Nanobody variants against an Anaerovibrio HPr domain

The surface covered by the nanobody lay across two helical stretches and their adjoining loops on an HPr domain-containing protein from Anaerovibrio. It mixed charged glutamate, aspartate and lysine side chains with nonpolar ones such as phenylalanine and methionine. All structures and changes in binding came from computation, not from experiment.

Target sequence: MQELNLKVLNKPGLHARPAKELVKFNKGIESDVVIKFNGKSANIKSMMAVMALGAKQDAEVTVTIEGPDEADVAKAVTEMFANGFGFPDEL

Starting nanobody: EVQLLESGGGEVQPGGSLRLSCAASGFTFRIYIMSWYRQAPGKQREWVSTILPSGLAFYAESVKGRFTISRDNAKNTLYLQMSSLRAEDTAVYYCAAARSFAALGLYRDEEDIDYWGQGTLVTVKP

Predicted complex (target, then binder):
Amino acid sequence: MQELNLKVLNKPGLHARPAKELVKFNKGIESDVVIKFNGKSANIKSMMAVMALGAKQDAEVTVTIEGPDEADVAKAVTEMFANGFGFPDEL
Amino acid sequence: EVQLLESGGGEVQPGGSLRLSCAASGFTFRIYIMSWYRQAPGKQREWVSTILPSGLAFYAESVKGRFTISRDNAKNTLYLQMSSLRAEDTAVYYCAAARSFAALGLYRDEEDIDYWGQGTLVTVKP
Repeated sequence: MQELNLKVLNKPGLHARPAKELVKFNKGIESDVVIKFNGKSANIKSMMAVMALGAKQDAEVTVTIEGPDEADVAKAVTEMFANGFGFPDEL
Repeated sequence: EVQLLESGGGEVQPGGSLRLSCAASGFTFRIYIMSWYRQAPGKQREWVSTILPSGLAFYAESVKGRFTISRDNAKNTLYLQMSSLRAEDTAVYYCAAARSFAALGLYRDEEDIDYWGQGTLVTVKP
């Protein structure tokens, strides 16, 4: 199991655009990825759950990753958060 | 206009090496996720390798330890160093560019690719 502590950099937070990217990312991996924030948990397979976390800009989240590809997935997720999920206009 | 121009293909003996290049223009290369795909005769195009803007690289299991992807953001160029080549590596190799990080999670899926090159043929002789 991998456990990451990551910061939401996007000005609108973990809104529809980052949530959609996470859902798409999930389709190509075998690990389970769960984001935790303020006592709530969201599996990244659900766009609704990710958005419902209410994680705004500068929110610090915990991401747990468990599965056969967890080491590569952890590296990829770290890069996704650090690059604003590919939306530089939101940074 | 966006262009991805592959080069470096050719014929090689089994066990040989080749280095592919992909010259990019018309977009901000340094922020794109870059990938190599290949298509063998009669087969579907398959993912080979991906490199992030940061330089972090991922490989298909069939090429791990034999192929190395790299990028030069100053020259807008993507590379694939291929070694220990086998007959099954014979294919047209394509350069691909994507903005979406979903491409990392869909390593084997072309759905999120924004731009494609024209391809360069690699033939590994029997």

Residues were numbered sequentially along each chain, not by an antibody scheme. All replacements were in the binder's recognition loops, CDR1, CDR2 and CDR3. The starting design could not be placed reliably on the target, so its residues had no assignable contacts.

Variant 1 carried L52N+S54A+F58S+L106D, changing three positions in CDR2 and one in CDR3. It ranked lower than the start and also lacked a reliable pose. Three hydrophobic side chains had become polar, but there were no contacts to show whether that mattered.

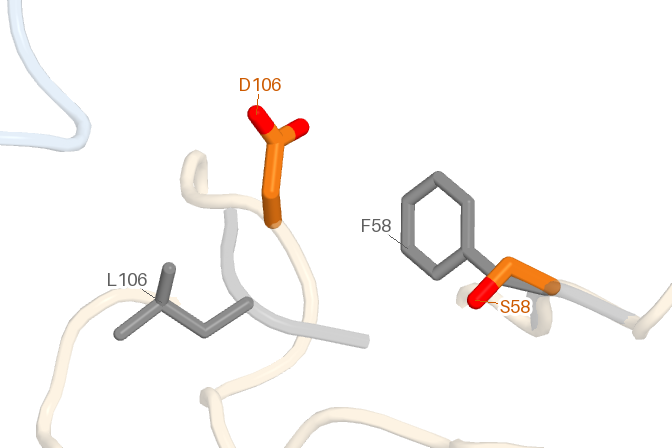
F58S and L106D, with the old binder laid onto the new pose, old side chains gray and new ones orange; target residues, otherwise blue, are too distant to appear. In every panel, a dashed line is a polar contact in that particular model; the text follows the consensus of the predictions, so the two can differ.

Variant 2 put R99Y+S100Y+F101N+G105H into the starting CDR3, where no residue had a known partner. Computed binding went down. The placement stayed uncertain, leaving the decline unexplained.

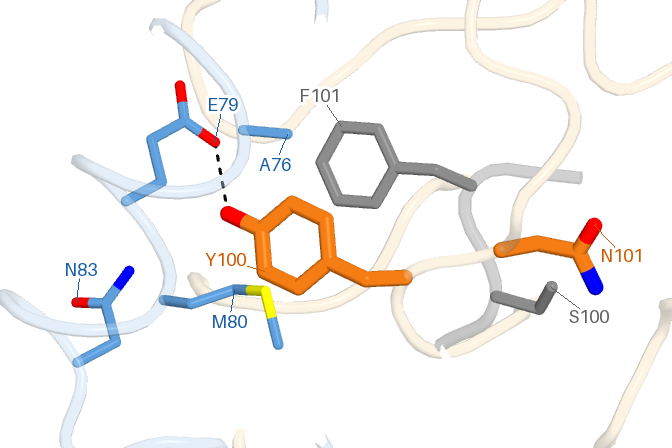
S100Y and F101N near target A76, E79, M80 and N83, with the old binder laid onto the new pose.

Variant 3, again made from the start, combined I33P+F101Y+L106R+D109S across CDR1 and CDR3. It ranked about level and found no definite position on the target. The start remained the best design so far.

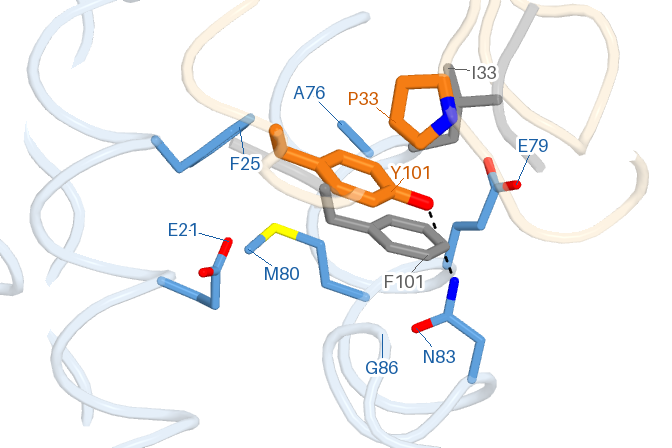
F101Y and I33P with target E21, F25, A76, E79, M80, N83 and G86.

Variant 4, S54K+S100H, enlarged two serines without established contacts, one in CDR2 and one in CDR3. It was predicted to bind worse, and no dependable pose emerged to suggest why.

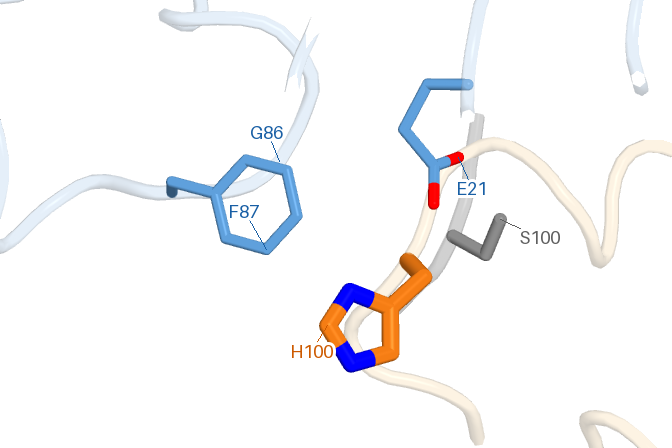
S100H with target E21, G86 and F87.

Variant 5, P53I+F101Y, replaced a CDR2 proline and a CDR3 phenylalanine, likewise without known partners. It ranked higher and became the best design so far. The binder now had a defined pose. Its I53 made a backbone hydrogen bond to target E79 and rested against E79 and N83. Its Y101 made a backbone hydrogen bond to target E21, hydrogen-bonded to E79 and packed against E79 and M80. Tyrosine adds a hydroxyl, and replacing proline frees a backbone NH, so both plausibly supplied donors for the acidic E79. This variant could not separate their contributions.

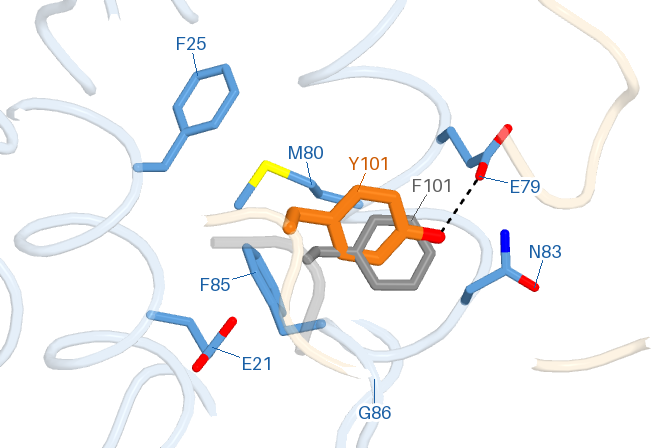
F101Y with target E21, F25, E79, M80, N83, F85 and G86.

Variant 6, I33V+I53P+R99E+Y101F, reversed both of those replacements. It also changed binder I33, which had no stable contact, and R99, which hydrogen-bonded to the backbone of target G86. Computed binding went down steeply, and the pose became uncertain. Losing the donors around target E79 was a likely cause, though the charge reversal at binder position 99 could have contributed.

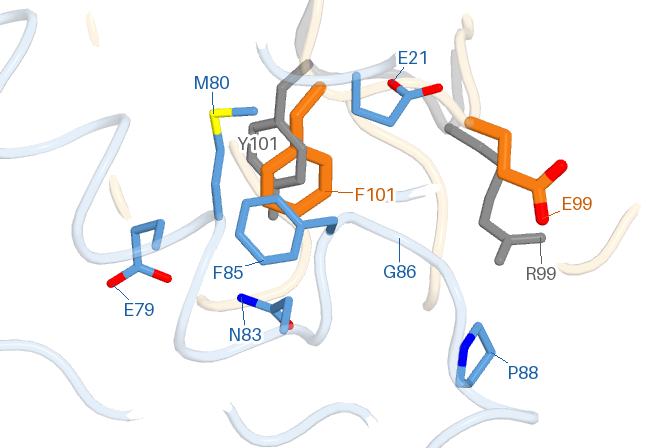
Y101F and R99E with target E21, E79, M80, N83, F85, G86 and P88.

Variant 7 was R30S+L104V. Binder R30 in CDR1 had no lasting contact, and L104 in CDR3 only grazed target F25 and A76. The ranking hardly moved, and the pair was not kept. Neither new residue engaged the target steadily, suggesting that the longer side chains had contributed little.

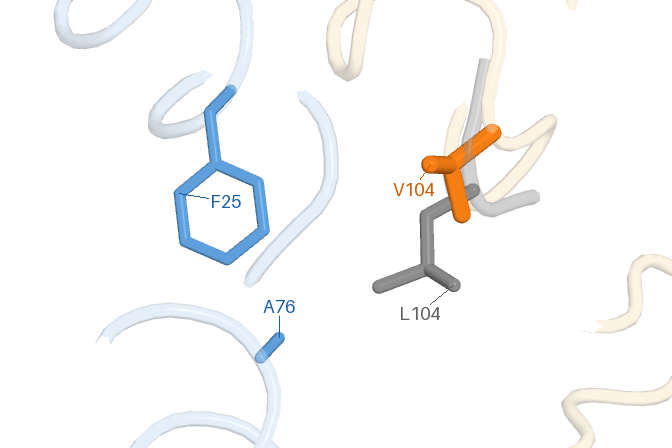
L104V with target F25 and A76.

Variant 8 made the single replacement L56T, at a CDR2 leucine lying against target K75. Computed binding was essentially unchanged, so the best design so far stayed variant 5. Threonine still reached K75, although binder Y107 lost its packing against target G28. A smaller, more polar residue apparently sufficed beside the lysine.

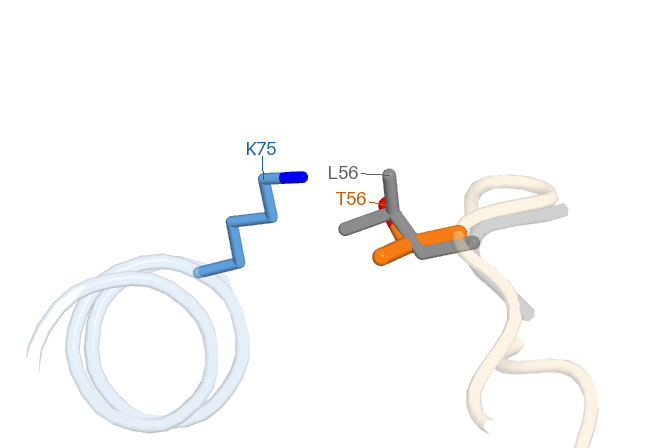
L56T with target K75.

Variant 9, F58K+R99T, changed a CDR2 ring that packed against target D72 and the arginine bonded to the backbone of target G86. It ranked lower. Binder K58 held no steady contact, despite its charge being opposite to that of target D72, and T99 merely brushed target G86. Either the lost ring packing or the lost hydrogen bond could have been responsible.

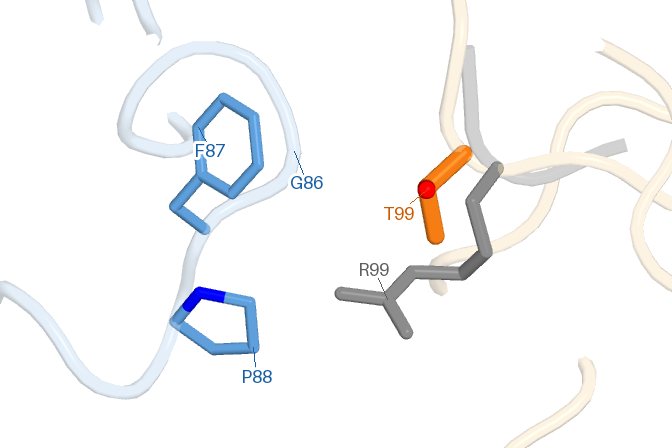
R99T with target G86, F87 and P88.

Variant 10 was L52R+S54H. Binder L52 packed against target E79, while S54 hydrogen-bonded to that glutamate through both backbone and side chain. The variant was predicted to bind far worse and could no longer be placed reliably. Arginine might seem a natural partner for glutamate, but the larger side chains may have disrupted a close fit around E79.

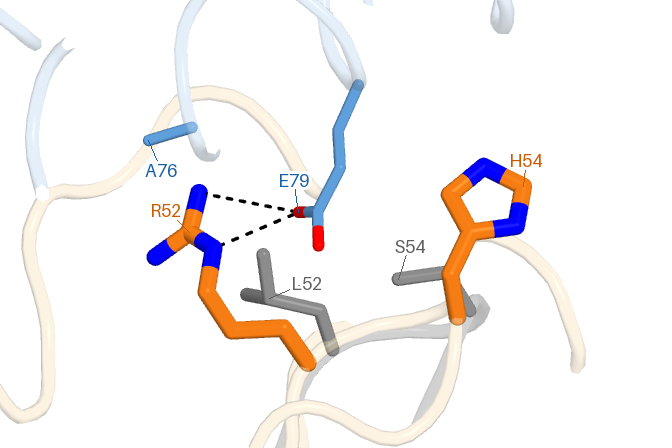
L52R and S54H with target A76 and E79.

Variant 11, L56R+Y101N, replaced the leucine beside target K75 and the tyrosine engaging target E21, E79 and M80. It ranked much lower, with no settled pose. Asparagine probably lacked the reach and packing surface of tyrosine, and arginine may have been repelled by target K75.

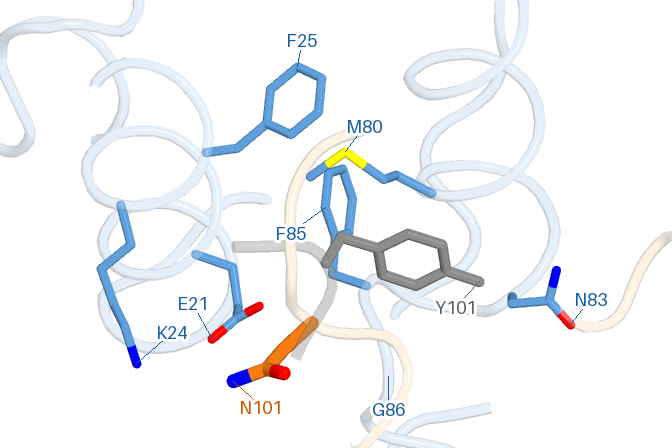
Y101N with target E21, K24, F25, M80, N83, F85 and G86, the variant laid onto the earlier design's pose.

Variant 12, S54Y+Y101W, exchanged both binder side chains that hydrogen-bonded to target E79. Computed binding went down sharply, and the placement was lost. Both new residues could still donate hydrogen bonds, so their greater bulk and different geometry were the likelier problem.

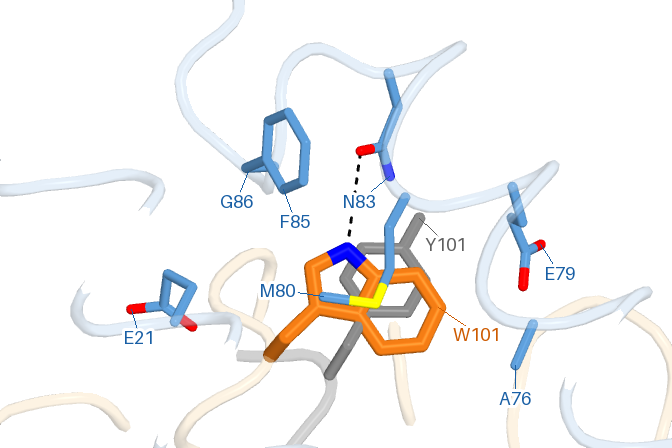
Y101W with target E21, A76, E79, M80, N83, F85 and G86.

Variant 13 carried only Y101L, at the residue contacting target E21, E79 and M80. It was predicted to bind much worse and had no trustworthy pose. This isolated the importance of binder Y101. Hydrophobicity alone seemed insufficient, probably because leucine offered neither a flat ring for packing nor a hydroxyl for target E79.

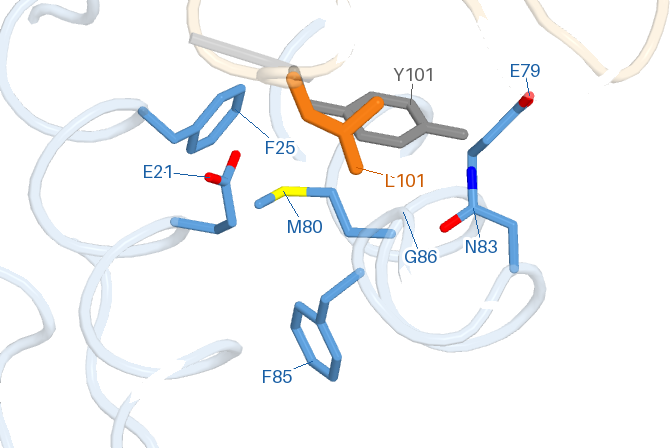
Y101L with target E21, F25, E79, M80, N83, F85 and G86.

Variant 14 combined S54R+L56V+R99G+L106R. The first three positions contacted target E79, K75 and G86 respectively, while binder L106 skimmed target G28, I29 and D69. It ranked lower. Binder R54 kept the backbone bond to target E79 and packed against it, but lacked serine's side-chain bond. Binder V56 still met target K75, whereas G99 had no stable partner. Binder R106 packed against target E30 and formed a salt bridge with it, and binder Y107 gained packing against target K27. These additions apparently did not offset the lost hydrogen bonds.

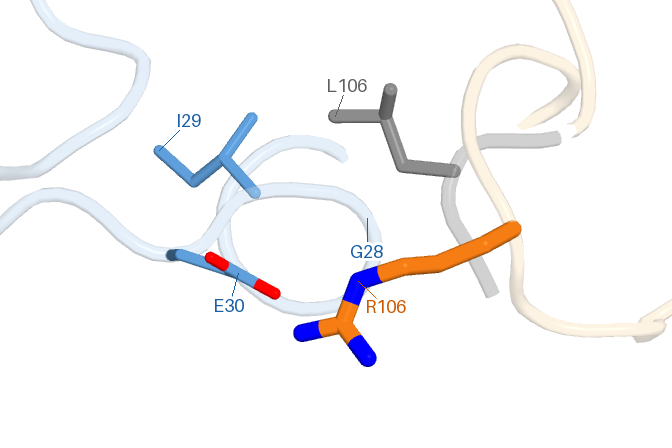
L106R with target G28, I29 and E30, the old binder laid onto the new pose.

Variant 15, still built on variant 5, was I31D+L56T+A98S+L104V. Binder I31 in CDR1 and A98 in CDR3 had no persistent contacts, L56 lay against target K75, and L104 lightly touched target F25 and A76. Computed binding went up, making this the best design so far. Binder T56 packed against target D72 as well as K75, V104 grazed target G28, and D31 and S98 made no steady contact. Meanwhile, binder L52, R99 and Y107 lost their respective interactions with target E79, G86 and G28. The contacts did not explain the gain. L56T had been neutral alone, as had L104V alongside R30S, and no single replacement could be credited.

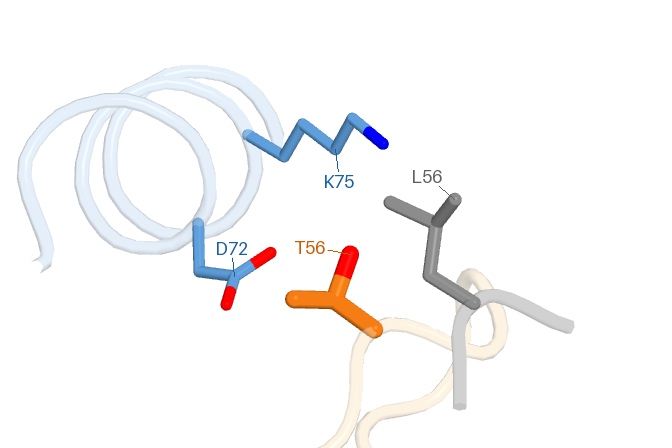
L56T with target D72 and K75.

Variant 16 added L106G to that design, removing a CDR3 side chain that only brushed target G28. It ranked far higher and was kept. The glycine had no steady contact itself, but binder L52 regained packing against target E79, F58 reached target V73, and Y101 reached target F25. Removing bulk or freeing the loop's backbone may have let both CDR2 and CDR3 settle more closely.

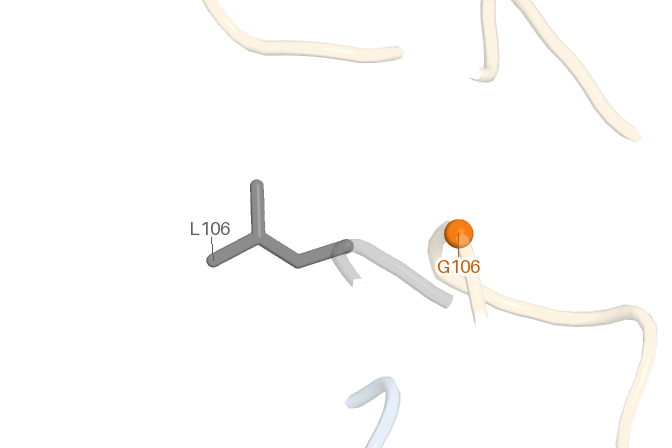
L106G, with no target residue near enough to be drawn.

Variant 16 was the best overall, carrying I31D+P53I+L56T+A98S+F101Y+L104V+L106G. It was predicted to bind far better than the start, with a confidently modelled interface.

Final nanobody: EVQLLESGGGEVQPGGSLRLSCAASGFTFRDYIMSWYRQAPGKQREWVSTILISGTAFYAESVKGRFTISRDNAKNTLYLQMSSLRAEDTAVYYCAASRSYAAVGGYRDEEDIDYWGQGTLVTVKP

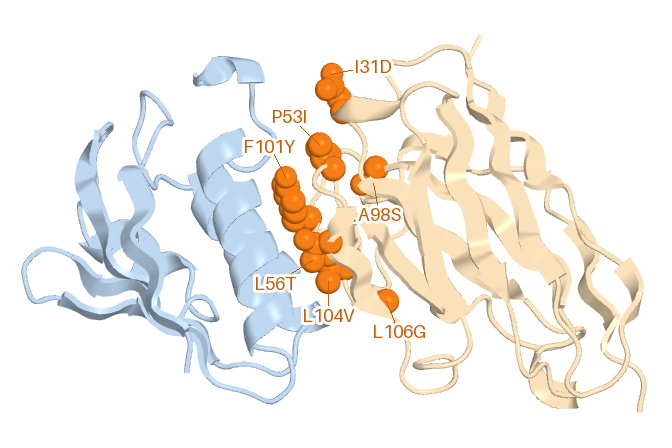
The whole final complex, with the target pale blue, the binder pale orange and side chains that differ from the start as orange spheres.

The predictions favored a binder that surrounded target E79 with hydrogen-bond donors and packed closely on either side. In CDR2, that meant backbone bonds from I53 and S54, a small hydroxyl side chain at 54, and a nonpolar L52 against target A76 and E79. Leucine or threonine served at binder position 56 beside target K75, and the ring of binder F58 covered target D72, V73 and A76.

In CDR3, the clearest preference was tyrosine at 101, which finally hydrogen-bonded to target E21, E79 and N83 and packed against F25, E79, M80 and F85. Around it, binder S100 bonded to target E21, V104 met target F25, and A102 and D112 lay against target K24, the aspartate forming a salt bridge. None of those supporting positions was tested alone. Glycine was strongly favored over leucine at binder position 106. The predictions argued against replacing Y101 and, on the less direct evidence of combined replacements, against proline at 53, bulky residues at 54, and positive charges at 52, 56 or 58.